Client: The target is a hemerythrin domain-containing protein from Sphingobium.

Target sequence: MELGYLQAEHMALLELCQQVTSPATQRSGAEVGELIALRSKLNRILIRHLAKEDKHLYPALRASGNGRIATLASQYHAETGHLGDLWADLMKAWPDCRIFQEPDAFRAALRPALEALVDRIQREEQMLYPAYLESQGLSGIGIAPDQTSAA

Starting binder: QEDLSDSELSSRWKALAAMMREAMKKDPDVSRETKKRLLFLLFKIYFELERRGLSEEAAEAEEAIEEMRRALQ

Backbone model:
Amino acid sequence: MELGYLQAEHMALLELCQQVTSPATQRSGAEVGELIALRSKLNRILIRHLAKEDKHLYPALRASGNGRIATLASQYHAETGHLGDLWADLMKAWPDCRIFQEPDAFRAALRPALEALVDRIQREEQMLYPAYLESQGLSGIGIAPDQTSAA
Amino acid sequence: QEDLSDSELSSRWKALAAMMREAMKKDPDVSRETKKRLLFLLFKIYFELERRGLSEEAAEAEEAIEEMRRALQ
């Protein structure tokens, strides 16, 4: 598994976090429609990102044979469920019609979830992904994914 | 921290903005990891500025976030 694809998803998620919080252009009906579309794209990318980590990243970390890495993986994996539940509850609470009626209230409700997402991305980049590289004997490998693994 | 006054938060924003300006002058010599660390600091201060209603500074931080994202590709 190449972290480059997960890190590209991080950059896309961060861009979407910025776009959904921009206040100046999202009060007209057309621009509220764009807010809804951005929210849906963010949710779709986030769900797939978390699923990839669940399927590939955490099993690899646990299989490393390193107790410190396995402990870190267990801590991060438990937190993934909370983030997913937070986002699912937010999506259920805010159907499109409610967002159209109360776009500023939706942005306010979204802000804590965006903060949790950004904090999680930072911790993955600074702690979890380096642990994965260490577990694979790849510490210090560059982040440019212009080469496909031949193995 | 959560206990910072608005004045202390504004001072931290100004310090971070200065660090960002220096990093952008030295690009491409600044590592990708340093750019990512700055980006995360920018997001953290942006959310706090926005929560406190410091709108002018929050807008400045948002522009800095966009600039740093572009520098990361």
């Amino acid at each position: 598994m190449e972290l480059g694809y997960l890190q590209a998803e991080h950059m896309a998620l961060l861009e979407l976090c910025q776009q959904v919080t921009s206040p100046a252009t999202q009060r007209s009906g057309a621009e509220v429609g764009e807010l809804i579309a951005l929210r849906s794209k963010l949710n779709r990318i986030l769900i797939r990102h978390l699923a990839k980590e669940d399927k590939h990243l955490y099993p690899a970390l646990r299989a490393s044979g390193n107790g410190r890495i396995a402990t870190l993986a267990s801590q991060y994996h438990a937190e993934t469920g909370h983030l997913g539940d937070l986002w699912a509850d937010l999506m259920k609470a805010w159907p499109d019609c409610r967002i159209f009626q109360e776009p500023d209230a939706f942005r306010a409700a979204l802000r804590p979830a965006l903060e949790a997402l950004v904090d999680r991305i930072q911790r993955e980049e600074q702690m979890l992904y380096p642990a994965y590289l260490e577990s694979q004997g790849l510490s210090g490998i560059g982040i440019a994914p212009d080469q496909t693994s031949a193995a | 921290q959560e206990d910072l006054s608005d004045s202390e938060l504004s001072s931290r924003w100004k310090a971070l903005a200065a660090m960002m300006r220096e990093a952008m002058k030295k690009d491409p010599d600044v590592s990708r990891e340093t750019k990512k660390r700055l980006l995360f600091l920018l997001f953290k201060i942006y959310f706090e500025l926005e929560r406190r209603g410091l709108s002018e500074e929050a807008a400045e931080a948002e522009e800095a976030i966009e600039e740093m994202r572009r520098a990361l590709q």

Consultant: None of these binders has been made or tested; all structures and binding effects are predictions.

Client: Is R51K expected to increase the binder's affinity?

Consultant: No change is expected, so the baseline stays. Binder Arg51, in helix 2, forms a salt bridge with target Glu115, whereas lysine rests against target Arg111. That bridge seems dispensable.

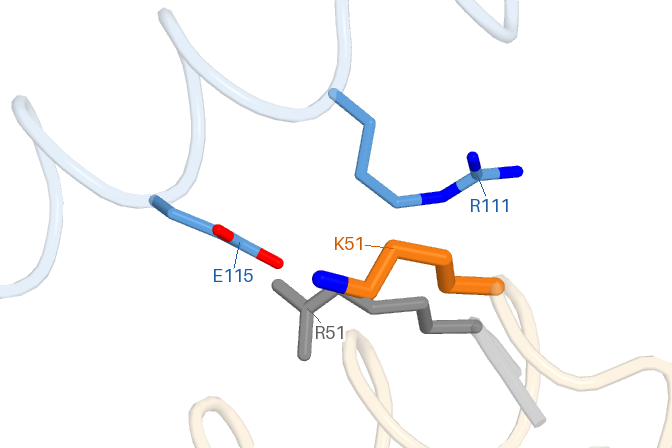
R51K near target Arg111 and Glu115, with the old side chain gray, the new one orange and target residues blue. In every panel, a dashed line is a polar contact in that particular model; the description keeps to bonds found in a majority of the models.

Client: Estimate whether F40I improves, impairs or maintains binding.

Consultant: It likely impairs binding. In helix 2, Phe40 lies across target Leu14, Ile121, Gln122 and Glu125. Isoleucine keeps only Leu14 and Gln122, suggesting that this surface needs a broader side chain.

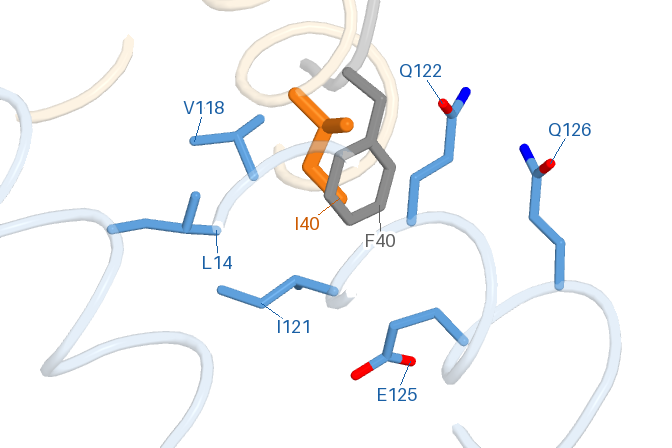
F40I with target Leu14, Ile121, Gln122 and Glu125.

Client: Might F47L+E62D bind more poorly?

Consultant: Yes, poorer binding is expected. Phe47, in helix 2, covers target Leu114, Glu115 and Val118; leucine gives up the two hydrophobic partners and reaches target Thr21. In helix 3, Asp62 gains hydrogen bonds to target Gln18 but leaves Ser22. Binder Glu50 also loses its salt bridge to target Arg111. Reduced hydrophobic packing is a plausible cause, though the substitutions are not separated.

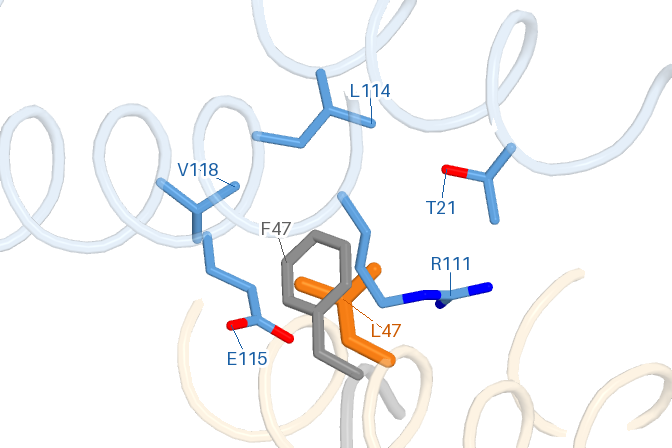
F47L with target Thr21, Leu114, Glu115 and Val118.

Client: Would F47H be preferred over the baseline?

Consultant: No, the baseline should bind far better. The variant has no reliable docked structure. Histidine keeps a ring, but a smaller, polar one, probably ill suited to target Leu114 and Val118.

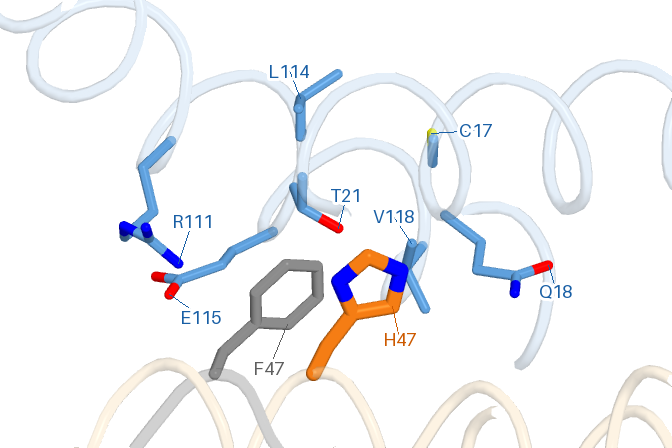
F47H with target Leu114, Glu115 and Val118.

Client: Does F40I+F47L enhance binding?

Consultant: No, predicted binding falls sharply, and the binder cannot be placed with confidence. Both replacements are hydrophobic, so the size and shape of the phenylalanine rings appear to matter too.

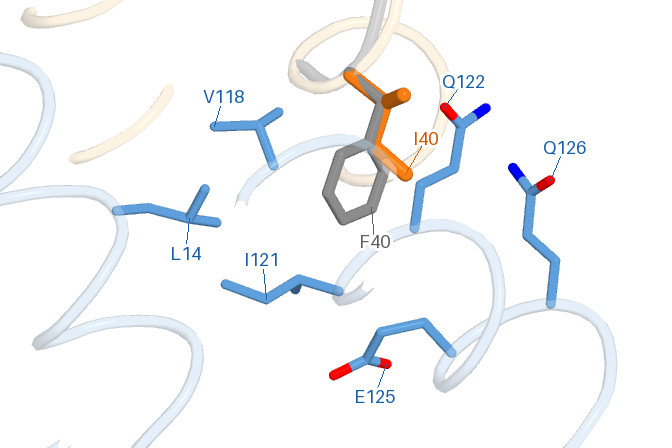
F40I, with the variant laid onto the earlier design's pose, near target Leu14, Ile121 and Gln122.

Client: Is E33F expected to increase affinity?

Consultant: No change is expected. Binder Glu33, in helix 2, has no lasting target contact. Phenylalanine reaches target Gln126, but this peripheral contact apparently adds little, and it is not kept.

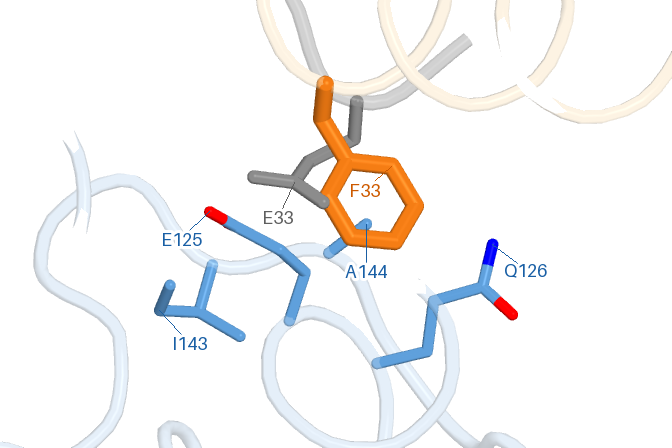
E33F near target Glu125 and Gln126.

Client: How do you estimate I65H affects binding?

Consultant: It likely impairs binding severely. Ile65, in helix 3, sits against target Gln18, and histidine leaves no dependable binding arrangement. A polar ring may fit badly here, though one lost contact hardly explains so large an effect.

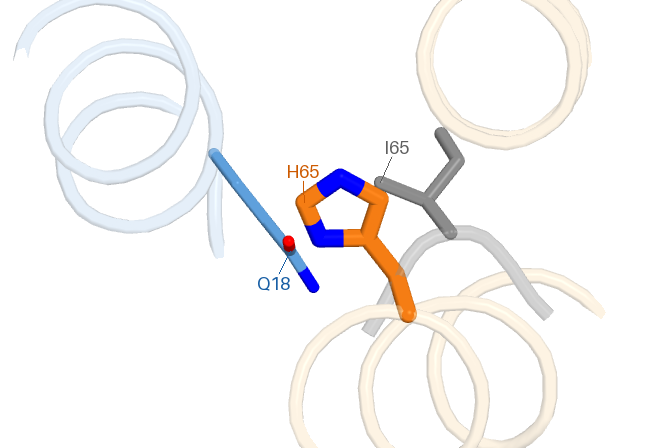
I65H beside target Gln18.

Client: Might F40N bind more poorly?

Consultant: Yes, much poorer binding is expected, with no trustworthy complex. A small polar amide presumably cannot replace the ring's cover over target Leu14 and Ile121. Isoleucine, which at least stays hydrophobic, costs less.

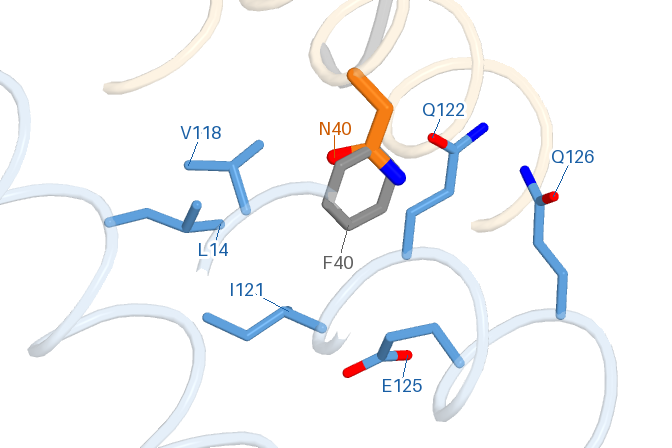
F40N, laid onto the earlier design's pose, near target Leu14, Ile121 and Gln122.

Client: Would F40S+F43S be preferred for engaging the target?

Consultant: No, the baseline is predicted to bind far better, and the variant's placement is uncertain. Phe43, a helical turn from Phe40, contacts target Leu14 and Val118. Two serines would leave that hydrophobic patch largely uncovered, although Phe43's own share is not isolated.

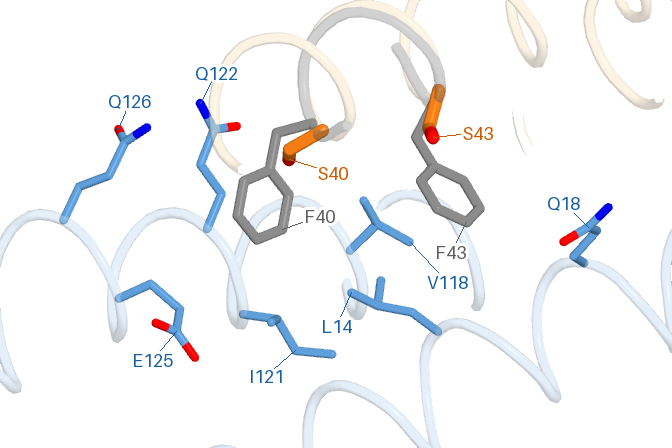
F40S+F43S, laid onto the earlier design's pose, near target Leu14, Val118 and Ile121.

Client: Does E62G enhance binding?

Consultant: No, predicted binding is essentially unaltered, so the starting design remains the baseline. Glu62 leans on target Gln18 and Ser22, while glycine only grazes Gln18. The glutamate seems to contribute little overall.

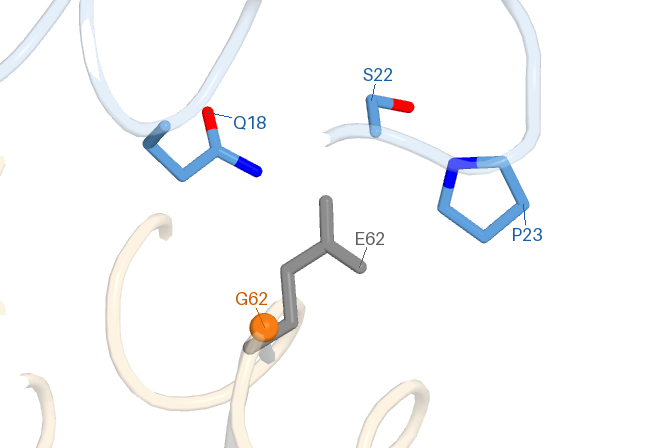
E62G near target Gln18 and Ser22.

Client: Is R69I expected to increase affinity?

Consultant: Yes, a large increase is expected, and this becomes the baseline. Arg69, in helix 3, makes a salt bridge with target Glu15 and a hydrogen bond to Gln18. Isoleucine trades those bonds for packing against both residues. Binder Glu62 now hydrogen-bonds to Gln18, binder Glu66 packs against it, and binder Phe43 reaches target Cys17. The compact side chain may let the helices settle more snugly.

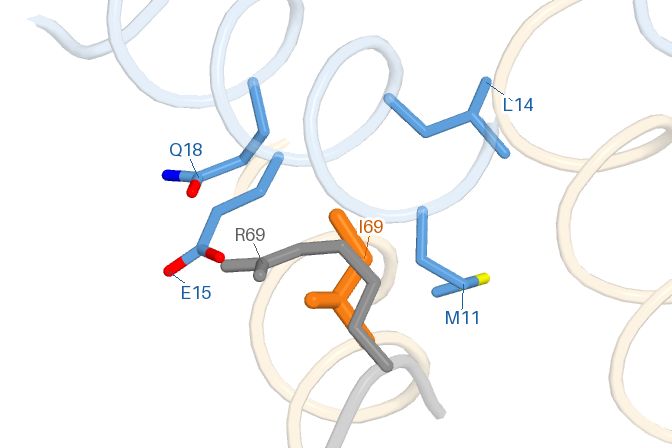
R69I with target Glu15 and Gln18.

Client: Estimate the effect of E50D+E62N.

Consultant: It likely improves binding, and both substitutions are carried forward. Asp50, in helix 2, keeps the salt bridge to target Arg111 and adds packing there. Asn62 retains a hydrogen bond to the side chain of target Gln18 and adds bonds to its backbone and to Thr21. An amide can both donate and accept hydrogen bonds, which may suit this polar patch, but neither substitution can be credited alone.

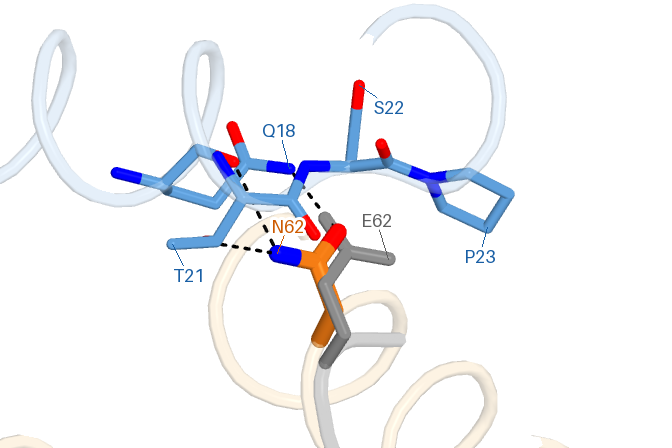
E62N with target Gln18, Thr21 and Ser22.

Client: Might F43H+N62K bind more poorly?

Consultant: Yes, far poorer binding is expected. His43 still touches target Leu14 and Val118 but loses Cys17, and brings polarity to a hydrophobic patch. Lys62 keeps the bond to the backbone of target Gln18 but drops those to its side chain and to Thr21. Binder Ile69 also loses contact with Gln18. Either substitution could be responsible.

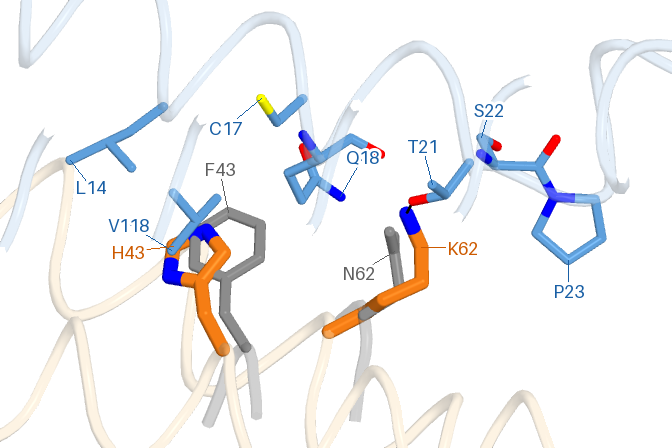
F43H+N62K with target Leu14, Cys17, Gln18, Thr21 and Val118.

Client: Would L72M be preferred over the baseline?

Consultant: No, neither is predicted to bind better, so leucine stays. Both side chains, near the end of helix 3, rest on target Met11, suggesting some tolerance in hydrophobic shape.

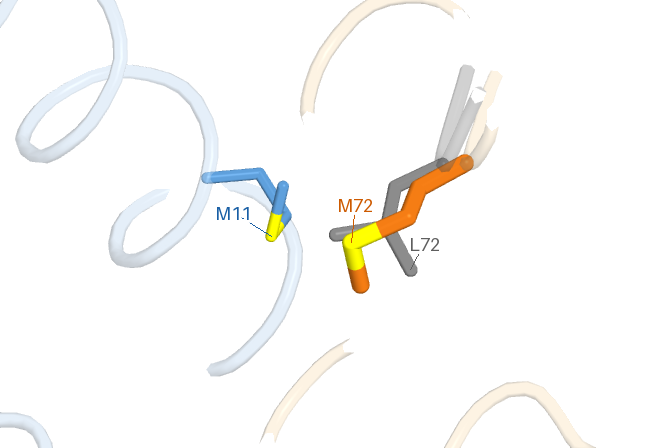
L72M beside target Met11.

Client: Does L54M enhance binding?

Consultant: Yes, it enhances predicted binding and joins the baseline. Binder position 54 lies in a loop, where neither residue steadily touches the target, so the contacts do not explain the gain.

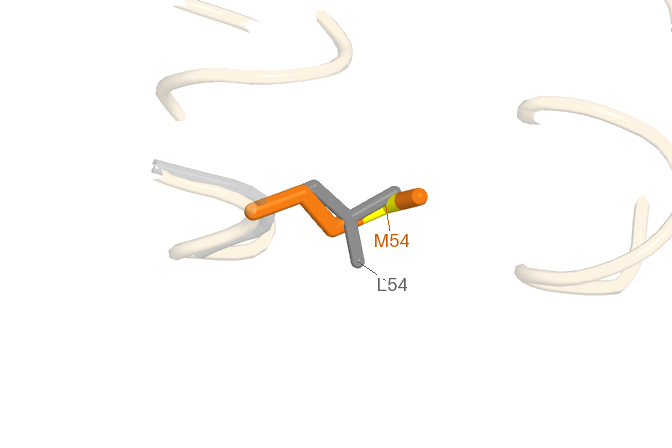
L54M, with no target residue close enough to be drawn.

Client: Is F40I+D50Q expected to increase affinity?

Consultant: No, a decrease is expected. Phe40 here covers target Leu14, Val118, Ile121 and Gln122, while isoleucine holds only Gln122. Neutral Gln50 gives up the salt bridge to target Arg111, and binder Asn62 loses some of its contacts. F40I is already unfavorable alone in the starting design, so the cost of D50Q is unclear.

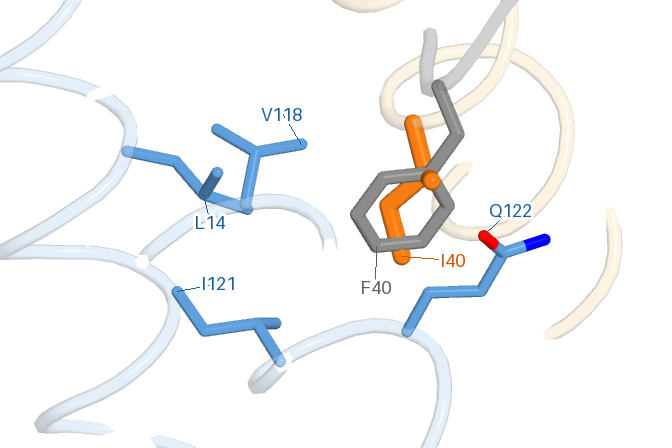
F40I with target Leu14, Val118, Ile121 and Gln122.

Client: Which design is best overall?

Consultant: The one carrying E50D+L54M+E62N+R69I, predicted to bind far better than the start, with a confidently modelled interface.

Final binder: QEDLSDSELSSRWKALAAMMREAMKKDPDVSRETKKRLLFLLFKIYFELDRRGMSEEAAEANEAIEEMIRALQ

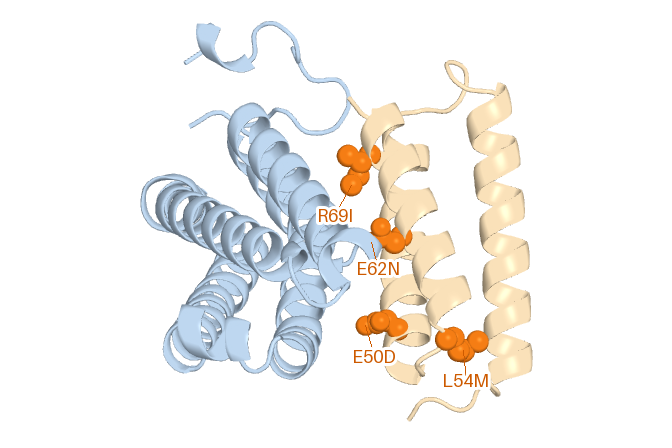
The final complex, with the target pale blue, the binder pale orange and the changed side chains as orange spheres.

Client: What does this target want from a binder?

Consultant: The predictions favor large hydrophobic rings on binder helix 2: Phe40, Phe47 and, less certainly, Phe43, covering target Leu14, Cys17, Leu114, Val118 and Ile121. On helix 3, they favor isoleucine at 65 and 69, against target Gln18 and Glu15, with leucine or methionine at 72 on target Met11.

Around that core, they favor Asp50 facing target Arg111 together with Asn62 bonding to target Gln18 and Thr21. Loop Met54 is favored for reasons unknown.

They argue against smaller or polar replacements for the phenylalanines, and against histidine at 65. Nor is a salt bridge automatically worth keeping: losing the one at binder position 51 leaves predicted binding similar, and exchanging the one at 69 for packing greatly improves it.